This site on a bacterial TonB C-terminal domain poses a mixed chemical problem. A binder must satisfy the backbone hydrogen bonds of an exposed strand, cover a neighbouring helix where nonpolar and polar side chains mingle, and accommodate charged loops.

Target: MTHLEPAMLLHRVEPVYPPLMHQIHRAGRVELRAVISTDGTIQSLQIVGGDPGFYPSAIEAVQQWRYRPTILNGQPVEVETYITVIYQLQ

Starting nanobody: QVQLAESGGGLVQAGGSLRLSCAASGRTEDIFTMGWFRQAPGKERDFVAGIYWDSDTAYYADSVKGRFTITRDNYKNTLYLQMDSLKPEDTAVYYCKGFVYNPRLNRFEAVWGQGTLVTVSS

Predicted structure:
Amino acid sequence: MTHLEPAMLLHRVEPVYPPLMHQIHRAGRVELRAVISTDGTIQSLQIVGGDPGFYPSAIEAVQQWRYRPTILNGQPVEVETYITVIYQLQ
Amino acid sequence: QVQLAESGGGLVQAGGSLRLSCAASGRTEDIFTMGWFRQAPGKERDFVAGIYWDSDTAYYADSVKGRFTITRDNYKNTLYLQMDSLKPEDTAVYYCKGFVYNPRLNRFEAVWGQGTLVTVSS
Repeated sequence: MTHLEPAMLLHRVEPVYPPLMHQIHRAGRVELRAVISTDGTIQSLQIVGGDPGFYPSAIEAVQQWRYRPTILNGQPVEVETYITVIYQLQ
Repeated sequence: QVQLAESGGGLVQAGGSLRLSCAASGRTEDIFTMGWFRQAPGKERDFVAGIYWDSDTAYYADSVKGRFTITRDNYKNTLYLQMDSLKPEDTAVYYCKGFVYNPRLNRFEAVWGQGTLVTVSS
């Protein structure tokens, strides 16, 4: 499984648009590989792609996310998933 | 490696105050953020407050803004949570969390303390 279903995400913290990137009108994205712990919290994040100007914002926000624990054979397990964080100007 | 040790939990009357401490040890230069989470009985572990380790920029969950203050002592590598105007719904086990860069694996990893119980009686 490379992407968890949206219903598994119980709490999503909105990333803060970096002030410098907002000031220069730069949109972008960050792609992360995440390990979700057995209790549904983020255990680790690895940057796999995107615009470096958004990396700190994406990591700070996503590390606060919480998923529903994944249960296999009656036991919670760790899972790996990919997360894309998108930054759009309004 | 980073290790975290919490202290300061206890029983307090509604409207009261407590200060939680979290001592960080080990390779503290690898810390990206530090923060507090809490878990009330029967509920999920929720974010409370965090701080960028290098810039002291703090951020808070809406439920605690104006009542809780996160700070750190750069010299002692200690994170604090000052909790004022406590309510019974603040009753929870409070966990210190570090999000720490692991250069060997080129990734950020969660490190948790053991938790400290805060009980707010009405």

Numbering is sequential along each chain, with no antibody scheme applied. All structures and binding outcomes here are computed, and none is measured.

The starting design is the first baseline. Its CDR3 pairs with the target strand at Gln43 and Leu45, CDR1 and CDR2 meet the helix, and the framework forms salt bridges with the target's Asp39 and Arg66. Every swap is in the binder.

The first mutant, p.Phe32Ile with p.Thr33Pro and p.Tyr59Leu, underperforms in silico. In the baseline, Phe32 in CDR1 covers the target's Pro56 and Ile59, Thr33 grazes its Gln63, and Tyr59 in CDR2 lies against its Glu60. The mutant has no reliable pose, perhaps because it gives up both rings while proline constrains CDR1.

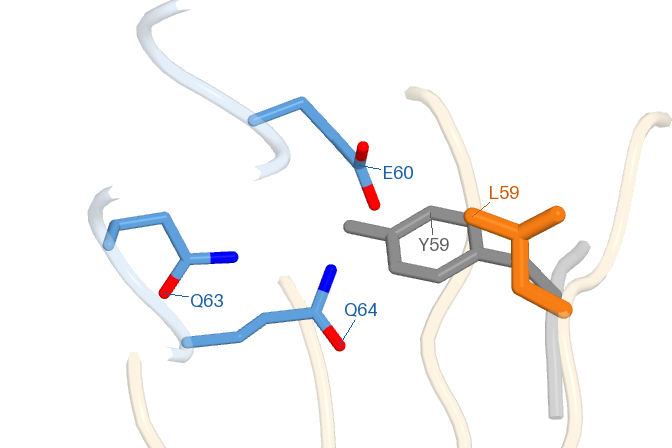
Binder p.Tyr59Leu overlaid on the baseline pose near target Glu60, Gln63 and Gln64, with the old side chain gray, the new one orange and target residues blue. Dashes in these pictures mark polar contacts in a single prediction; the description keeps to bonds found in a majority of the models.

Pairing p.Lys97Leu with p.Leu105Tyr in CDR3 is expected to reduce affinity sharply. Lys97 donates a hydrogen bond to the backbone of target Gln63, which leucine's side chain cannot do, whereas Leu105 only brushes target Gln46. The missing donor is a plausible cause, though the mutant's placement is uncertain.

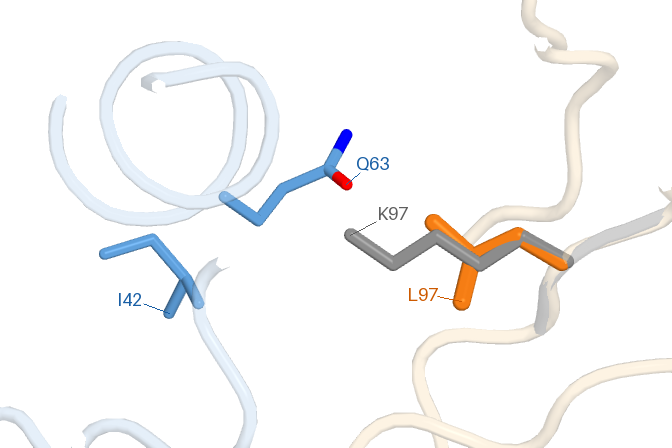
Binder p.Lys97Leu on the baseline pose, beside target Ile42 and Gln63.

Together, p.Tyr59Trp, p.Leu105Gln and p.Ala110Phe underperform badly in silico. Ala110 sits against target Gln43 and pairs with its backbone, so a phenyl ring may crowd the strand. Without a dependable pose, the other swaps cannot be cleared.

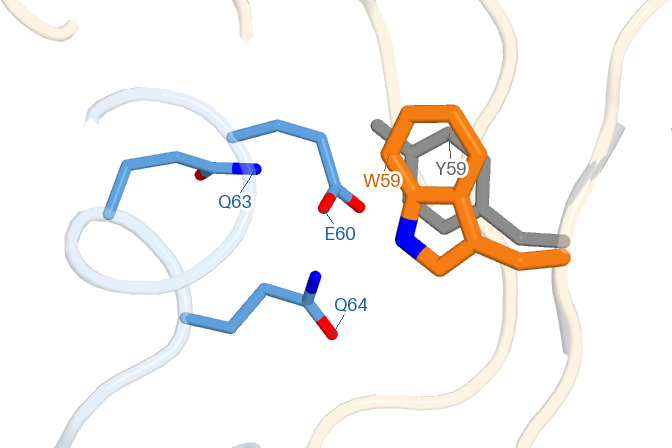
Binder p.Tyr59Trp on the baseline pose, facing target Glu60, Gln63 and Gln64.

With p.Phe32Val and p.Leu105Arg, affinity is expected to fall steeply. Valine probably covers less of the target's Pro56 and Ile59 than phenylalanine, while arginine adds charge at the rim. No convincing complex emerges to separate these effects.

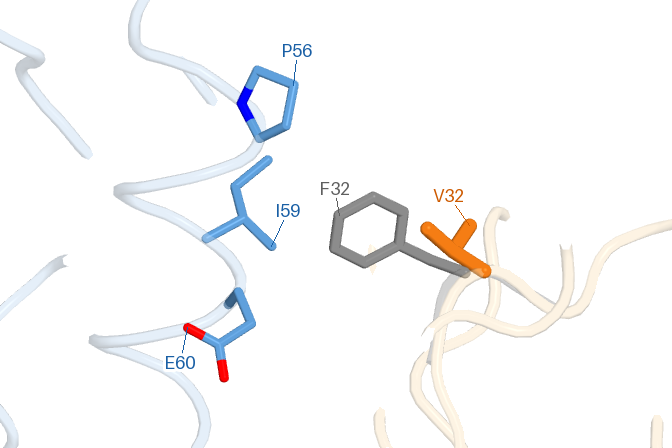
Binder p.Phe32Val on the baseline pose, near target Pro56, Ile59 and Glu60.

The CDR3 swaps p.Arg107Lys and p.Phe108Trp underperform by a wide margin in silico. Arg107 rests on target Gln46, and Phe108 pairs with the backbone of target Leu45 while contacting target Ile59. A larger indole may fit poorly between strand and helix, but the pose is unresolved.

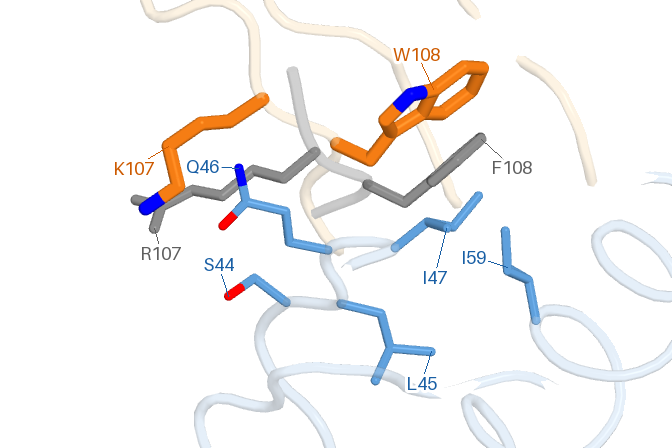
Binder p.Arg107Lys and p.Phe108Trp on the baseline pose, along target Ser44 to Ile47 and Ile59.

In CDR2, p.Ala58Pro with p.Tyr59Trp outperforms the baseline in silico and replaces it. Position 58 stays clear of the target, Trp59 leans on target Glu60 as tyrosine does, and the binder's Arg45 loses its salt bridge to target Asp39. These contacts do not explain the gain, although proline might steady the loop.

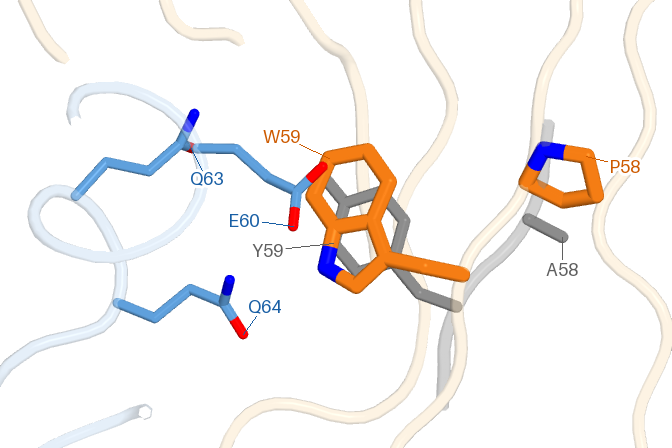
Binder p.Ala58Pro and p.Tyr59Trp, with target Glu60, Gln63 and Gln64.

Adding p.Trp59Leu and p.Phe99Gln is expected to reduce affinity greatly. Besides removing the ring beside target Glu60, this puts an amide where Phe99 in CDR3 reaches the target's nonpolar Leu45 and Ile59. Either could matter, and no trustworthy pose results.

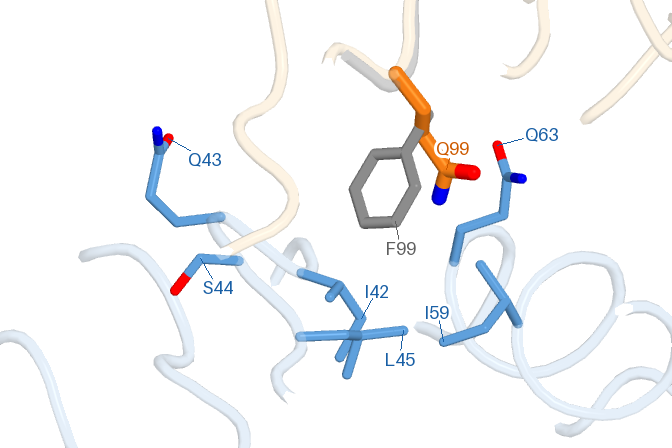
Binder p.Phe99Gln on the baseline pose, among target Ile42, Leu45, Ile59 and Gln63.

The mutant carrying p.Tyr52Arg and the reversion p.Trp59Tyr strongly outperforms in silico. Where Tyr52 in CDR2 hydrogen-bonds to target Glu60, Arg52 forms a salt bridge and also reaches target Val16. Restored Tyr59 contacts and hydrogen-bonds to target Gln64, and Phe32 extends to target Glu60, although Thr33 loses a hydrogen bond to target Gln63. Charge pairing is an appealing explanation, but both swaps share the result. They join Pro58 in the new baseline.

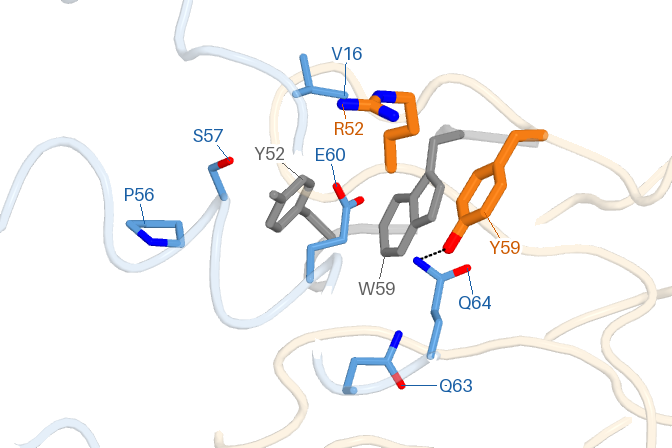
Binder p.Tyr52Arg and p.Trp59Tyr, with target Val16, Glu60 and Gln64.

For p.Ile51Lys with p.Phe99His, a large drop in affinity is expected. Position 51 in CDR2 has no lasting target contact before or after. The binder docks differently, with position 99 leaving the target's Ile42, Leu45, Ile59 and Gln63 to meet its Pro76 and hydrogen-bond to the backbone of its Thr38. Histidine may be too polar for the original patch, or lysine may disturb the nanobody's fold.

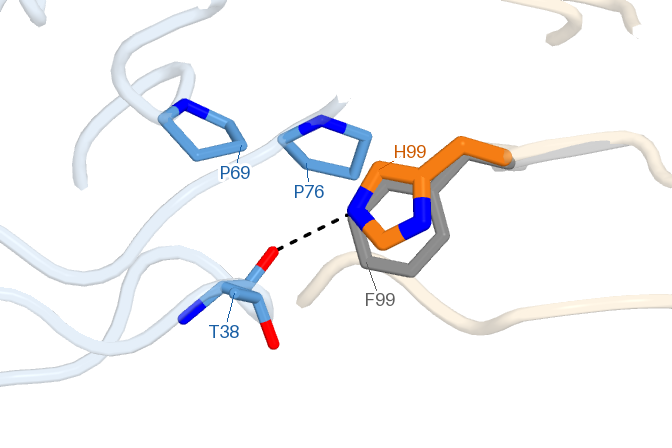
Binder p.Phe99His near target Thr38, Pro69 and Pro76, with the old binder overlaid on the new pose.

Combining p.Phe99Asp and p.Glu109Ser underperforms severely in silico. Asp99 retains only target Gln63, and position 109 in CDR3 still skims target Gln43 and Ser44. The binder's Asn106 trades a hydrogen bond to target Gln46 for backbone pairing with target Ile47. That new pairing may be outweighed by the cost of a carboxylate near nonpolar surface.

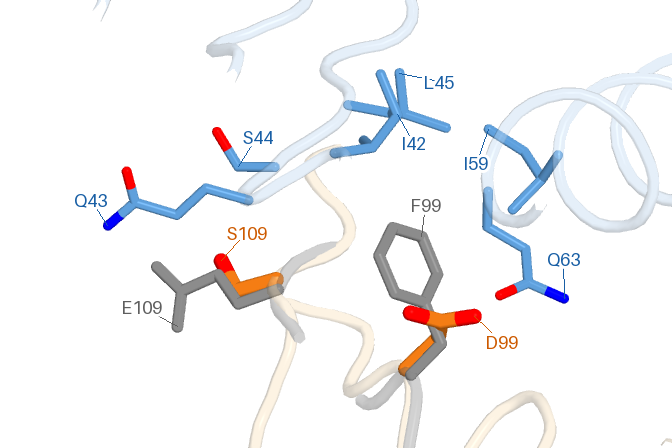
Binder p.Phe99Asp and p.Glu109Ser, with target Ile42 to Leu45, Ile59 and Gln63.

The pair p.Phe32Tyr and p.Phe108Met is expected to reduce affinity substantially. Tyr32 keeps the target's Pro56 and Ile59 but leaves its Glu60, while Met108 keeps the backbone pairing with target Leu45 but leaves target Ile59. Lys97 and Asn106 also lose hydrogen bonds as Thr33 regains one. Backbone pairing seems insufficient when the surrounding contacts loosen.

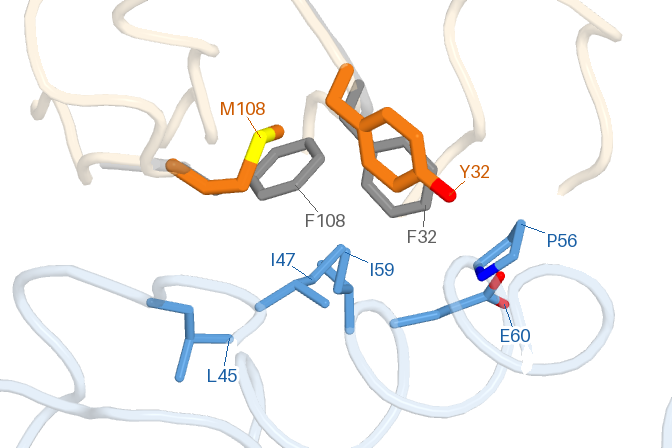
Binder p.Phe32Tyr and p.Phe108Met, around target Leu45, Pro56, Ile59 and Glu60.

Introducing p.Thr33Lys and p.Ile51Gly yields a mutant that underperforms heavily in silico, with no settled pose. Thr33 scarcely meets target Gln63 and Ile51 has no regular contact, so lost contacts explain little. Glycine could leave the base of CDR2 unsupported.

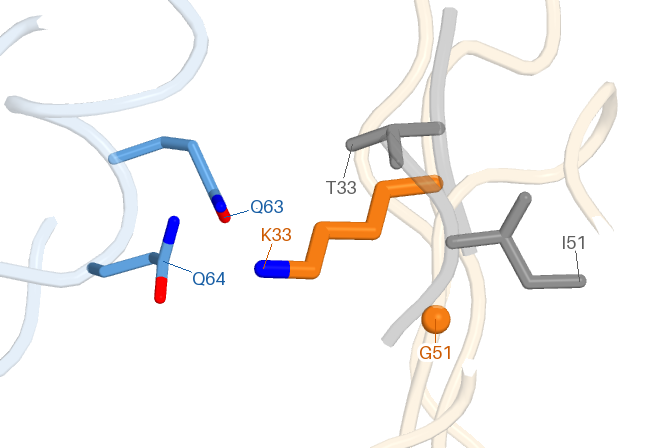
Binder p.Thr33Lys and p.Ile51Gly, with target Gln63 and Gln64.

With p.Phe32Leu, p.Phe99His and p.Asn106Tyr, expected affinity is much reduced. The swaps replace both phenylalanines on target Ile59 and alter a CDR3 residue that hydrogen-bonds to target Gln46. Poorer nonpolar coverage is plausible, but the complex is too uncertain to assign blame.

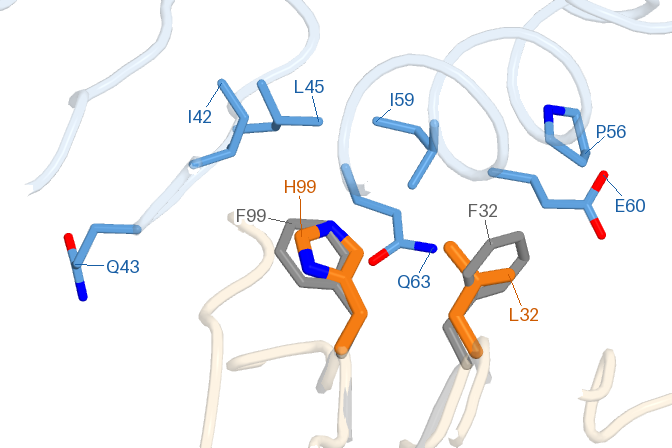
Binder p.Phe32Leu and p.Phe99His on the baseline pose, near target Leu45, Pro56, Ile59 and Gln63.

The CDR2 mutant with p.Ile51Val and p.Arg52Asp underperforms drastically in silico. Valine trims a residue outside the interface, whereas aspartate replaces the salt-bridge partner of target Glu60 with a like charge. Repulsion is the likelier cause, though no credible pose confirms it.

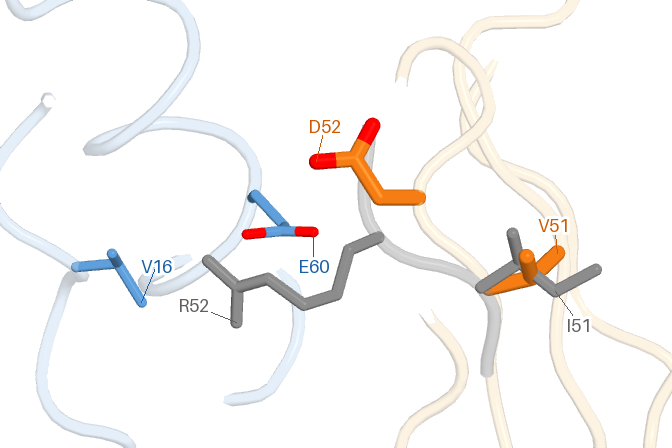
Binder p.Ile51Val and p.Arg52Asp on the baseline pose, with target Val16 and Glu60.

The combination p.Met34Val, p.Phe99Met and p.Glu109Asp is expected to enhance affinity, and all three carry forward. Position 34 in CDR1 remains off the interface, and position 109 stays marginal. Met99 keeps only target Gln63, Lys97 loses a hydrogen bond to that residue, and Phe32 leaves target Glu60. Meanwhile Arg52 gains target Pro56, and Asn106 shifts from target Gln46 to contact and pair with target Ile47. The Asp99 mutant shows similar changes at positions 99 and 106, so methionine's uncharged, nonpolar character may be the difference, though the accompanying swaps differ too.

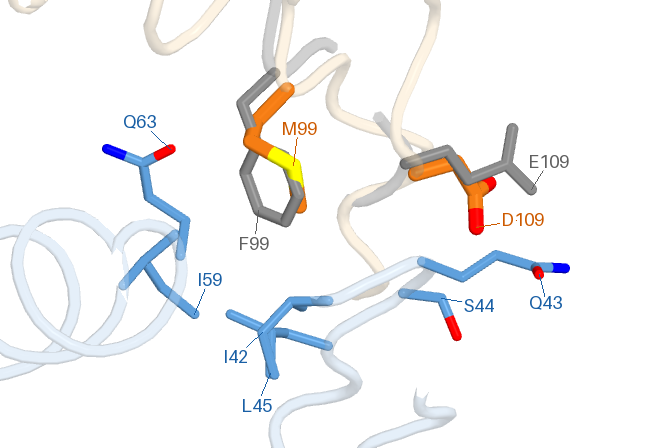
Binder p.Phe99Met and p.Glu109Asp, with target Ile42 to Leu45, Ile59 and Gln63.

Applying p.Arg52Met, p.Lys97Ile and p.Asn106Asp is expected to reduce affinity dramatically. These remove the charge paired with target Glu60 and the donor to the backbone of target Gln63, and put an acid beside target Ile47. Any could contribute, and the mutant cannot be placed with confidence.

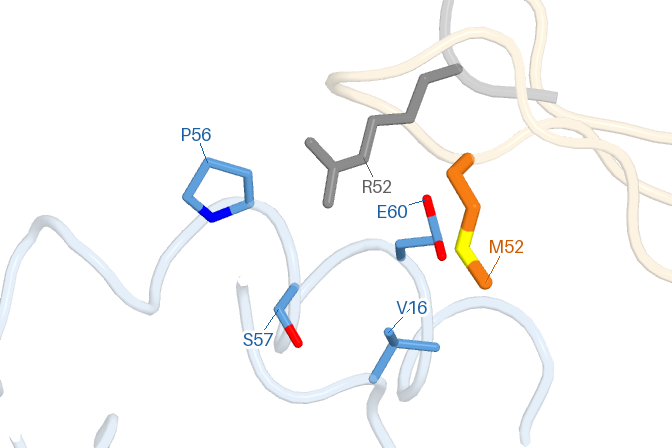
Binder p.Arg52Met on the baseline pose, near target Val16, Pro56, Ser57 and Glu60.

The best design overall carries p.Met34Val, p.Tyr52Arg, p.Ala58Pro, p.Phe99Met and p.Glu109Asp. It far outperforms the start in silico, with a confidently predicted interface.

Final nanobody: QVQLAESGGGLVQAGGSLRLSCAASGRTEDIFTVGWFRQAPGKERDFVAGIRWDSDTPYYADSVKGRFTITRDNYKNTLYLQMDSLKPEDTAVYYCKGMVYNPRLNRFDAVWGQGTLVTVSS

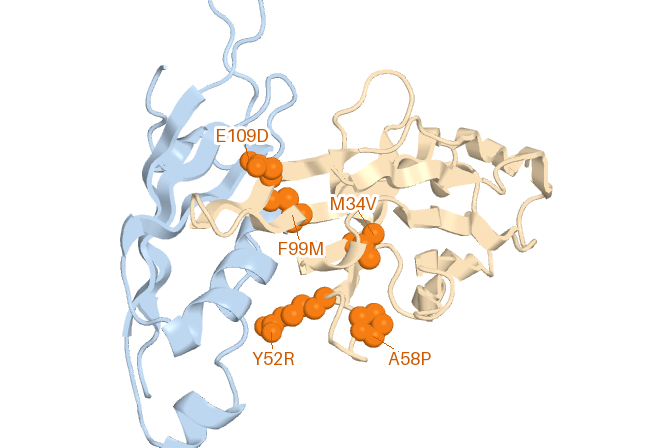
The final complex, with the target pale blue, the binder pale orange and side chains that differ from the start as orange spheres.

The predictions favor a CDR3 whose Asn106, Phe108 and small Ala110 pair with the backbone of the target's Ile47, Leu45 and Gln43, respectively. On the helix, they favor phenylalanines at binder positions 32 and 108 over target Ile59, Arg52 opposite target Glu60, Tyr59 beside target Gln64, and Lys97 donating to the backbone of target Gln63. Binder position 99 appears to want a nonpolar side chain, though not necessarily a ring. In the framework, Glu44 and Arg45 supply countercharges to target Arg66 and Asp39, and Trp112 covers target Thr41, but none of these is tested.

The predictions argue against an acid at binder position 52, polar residues at 99, loss of the donor at 97, extra bulk at 108 or 110, and replacement of Phe32 or Ile51. Since every mutant combines swaps, each preference remains an inference.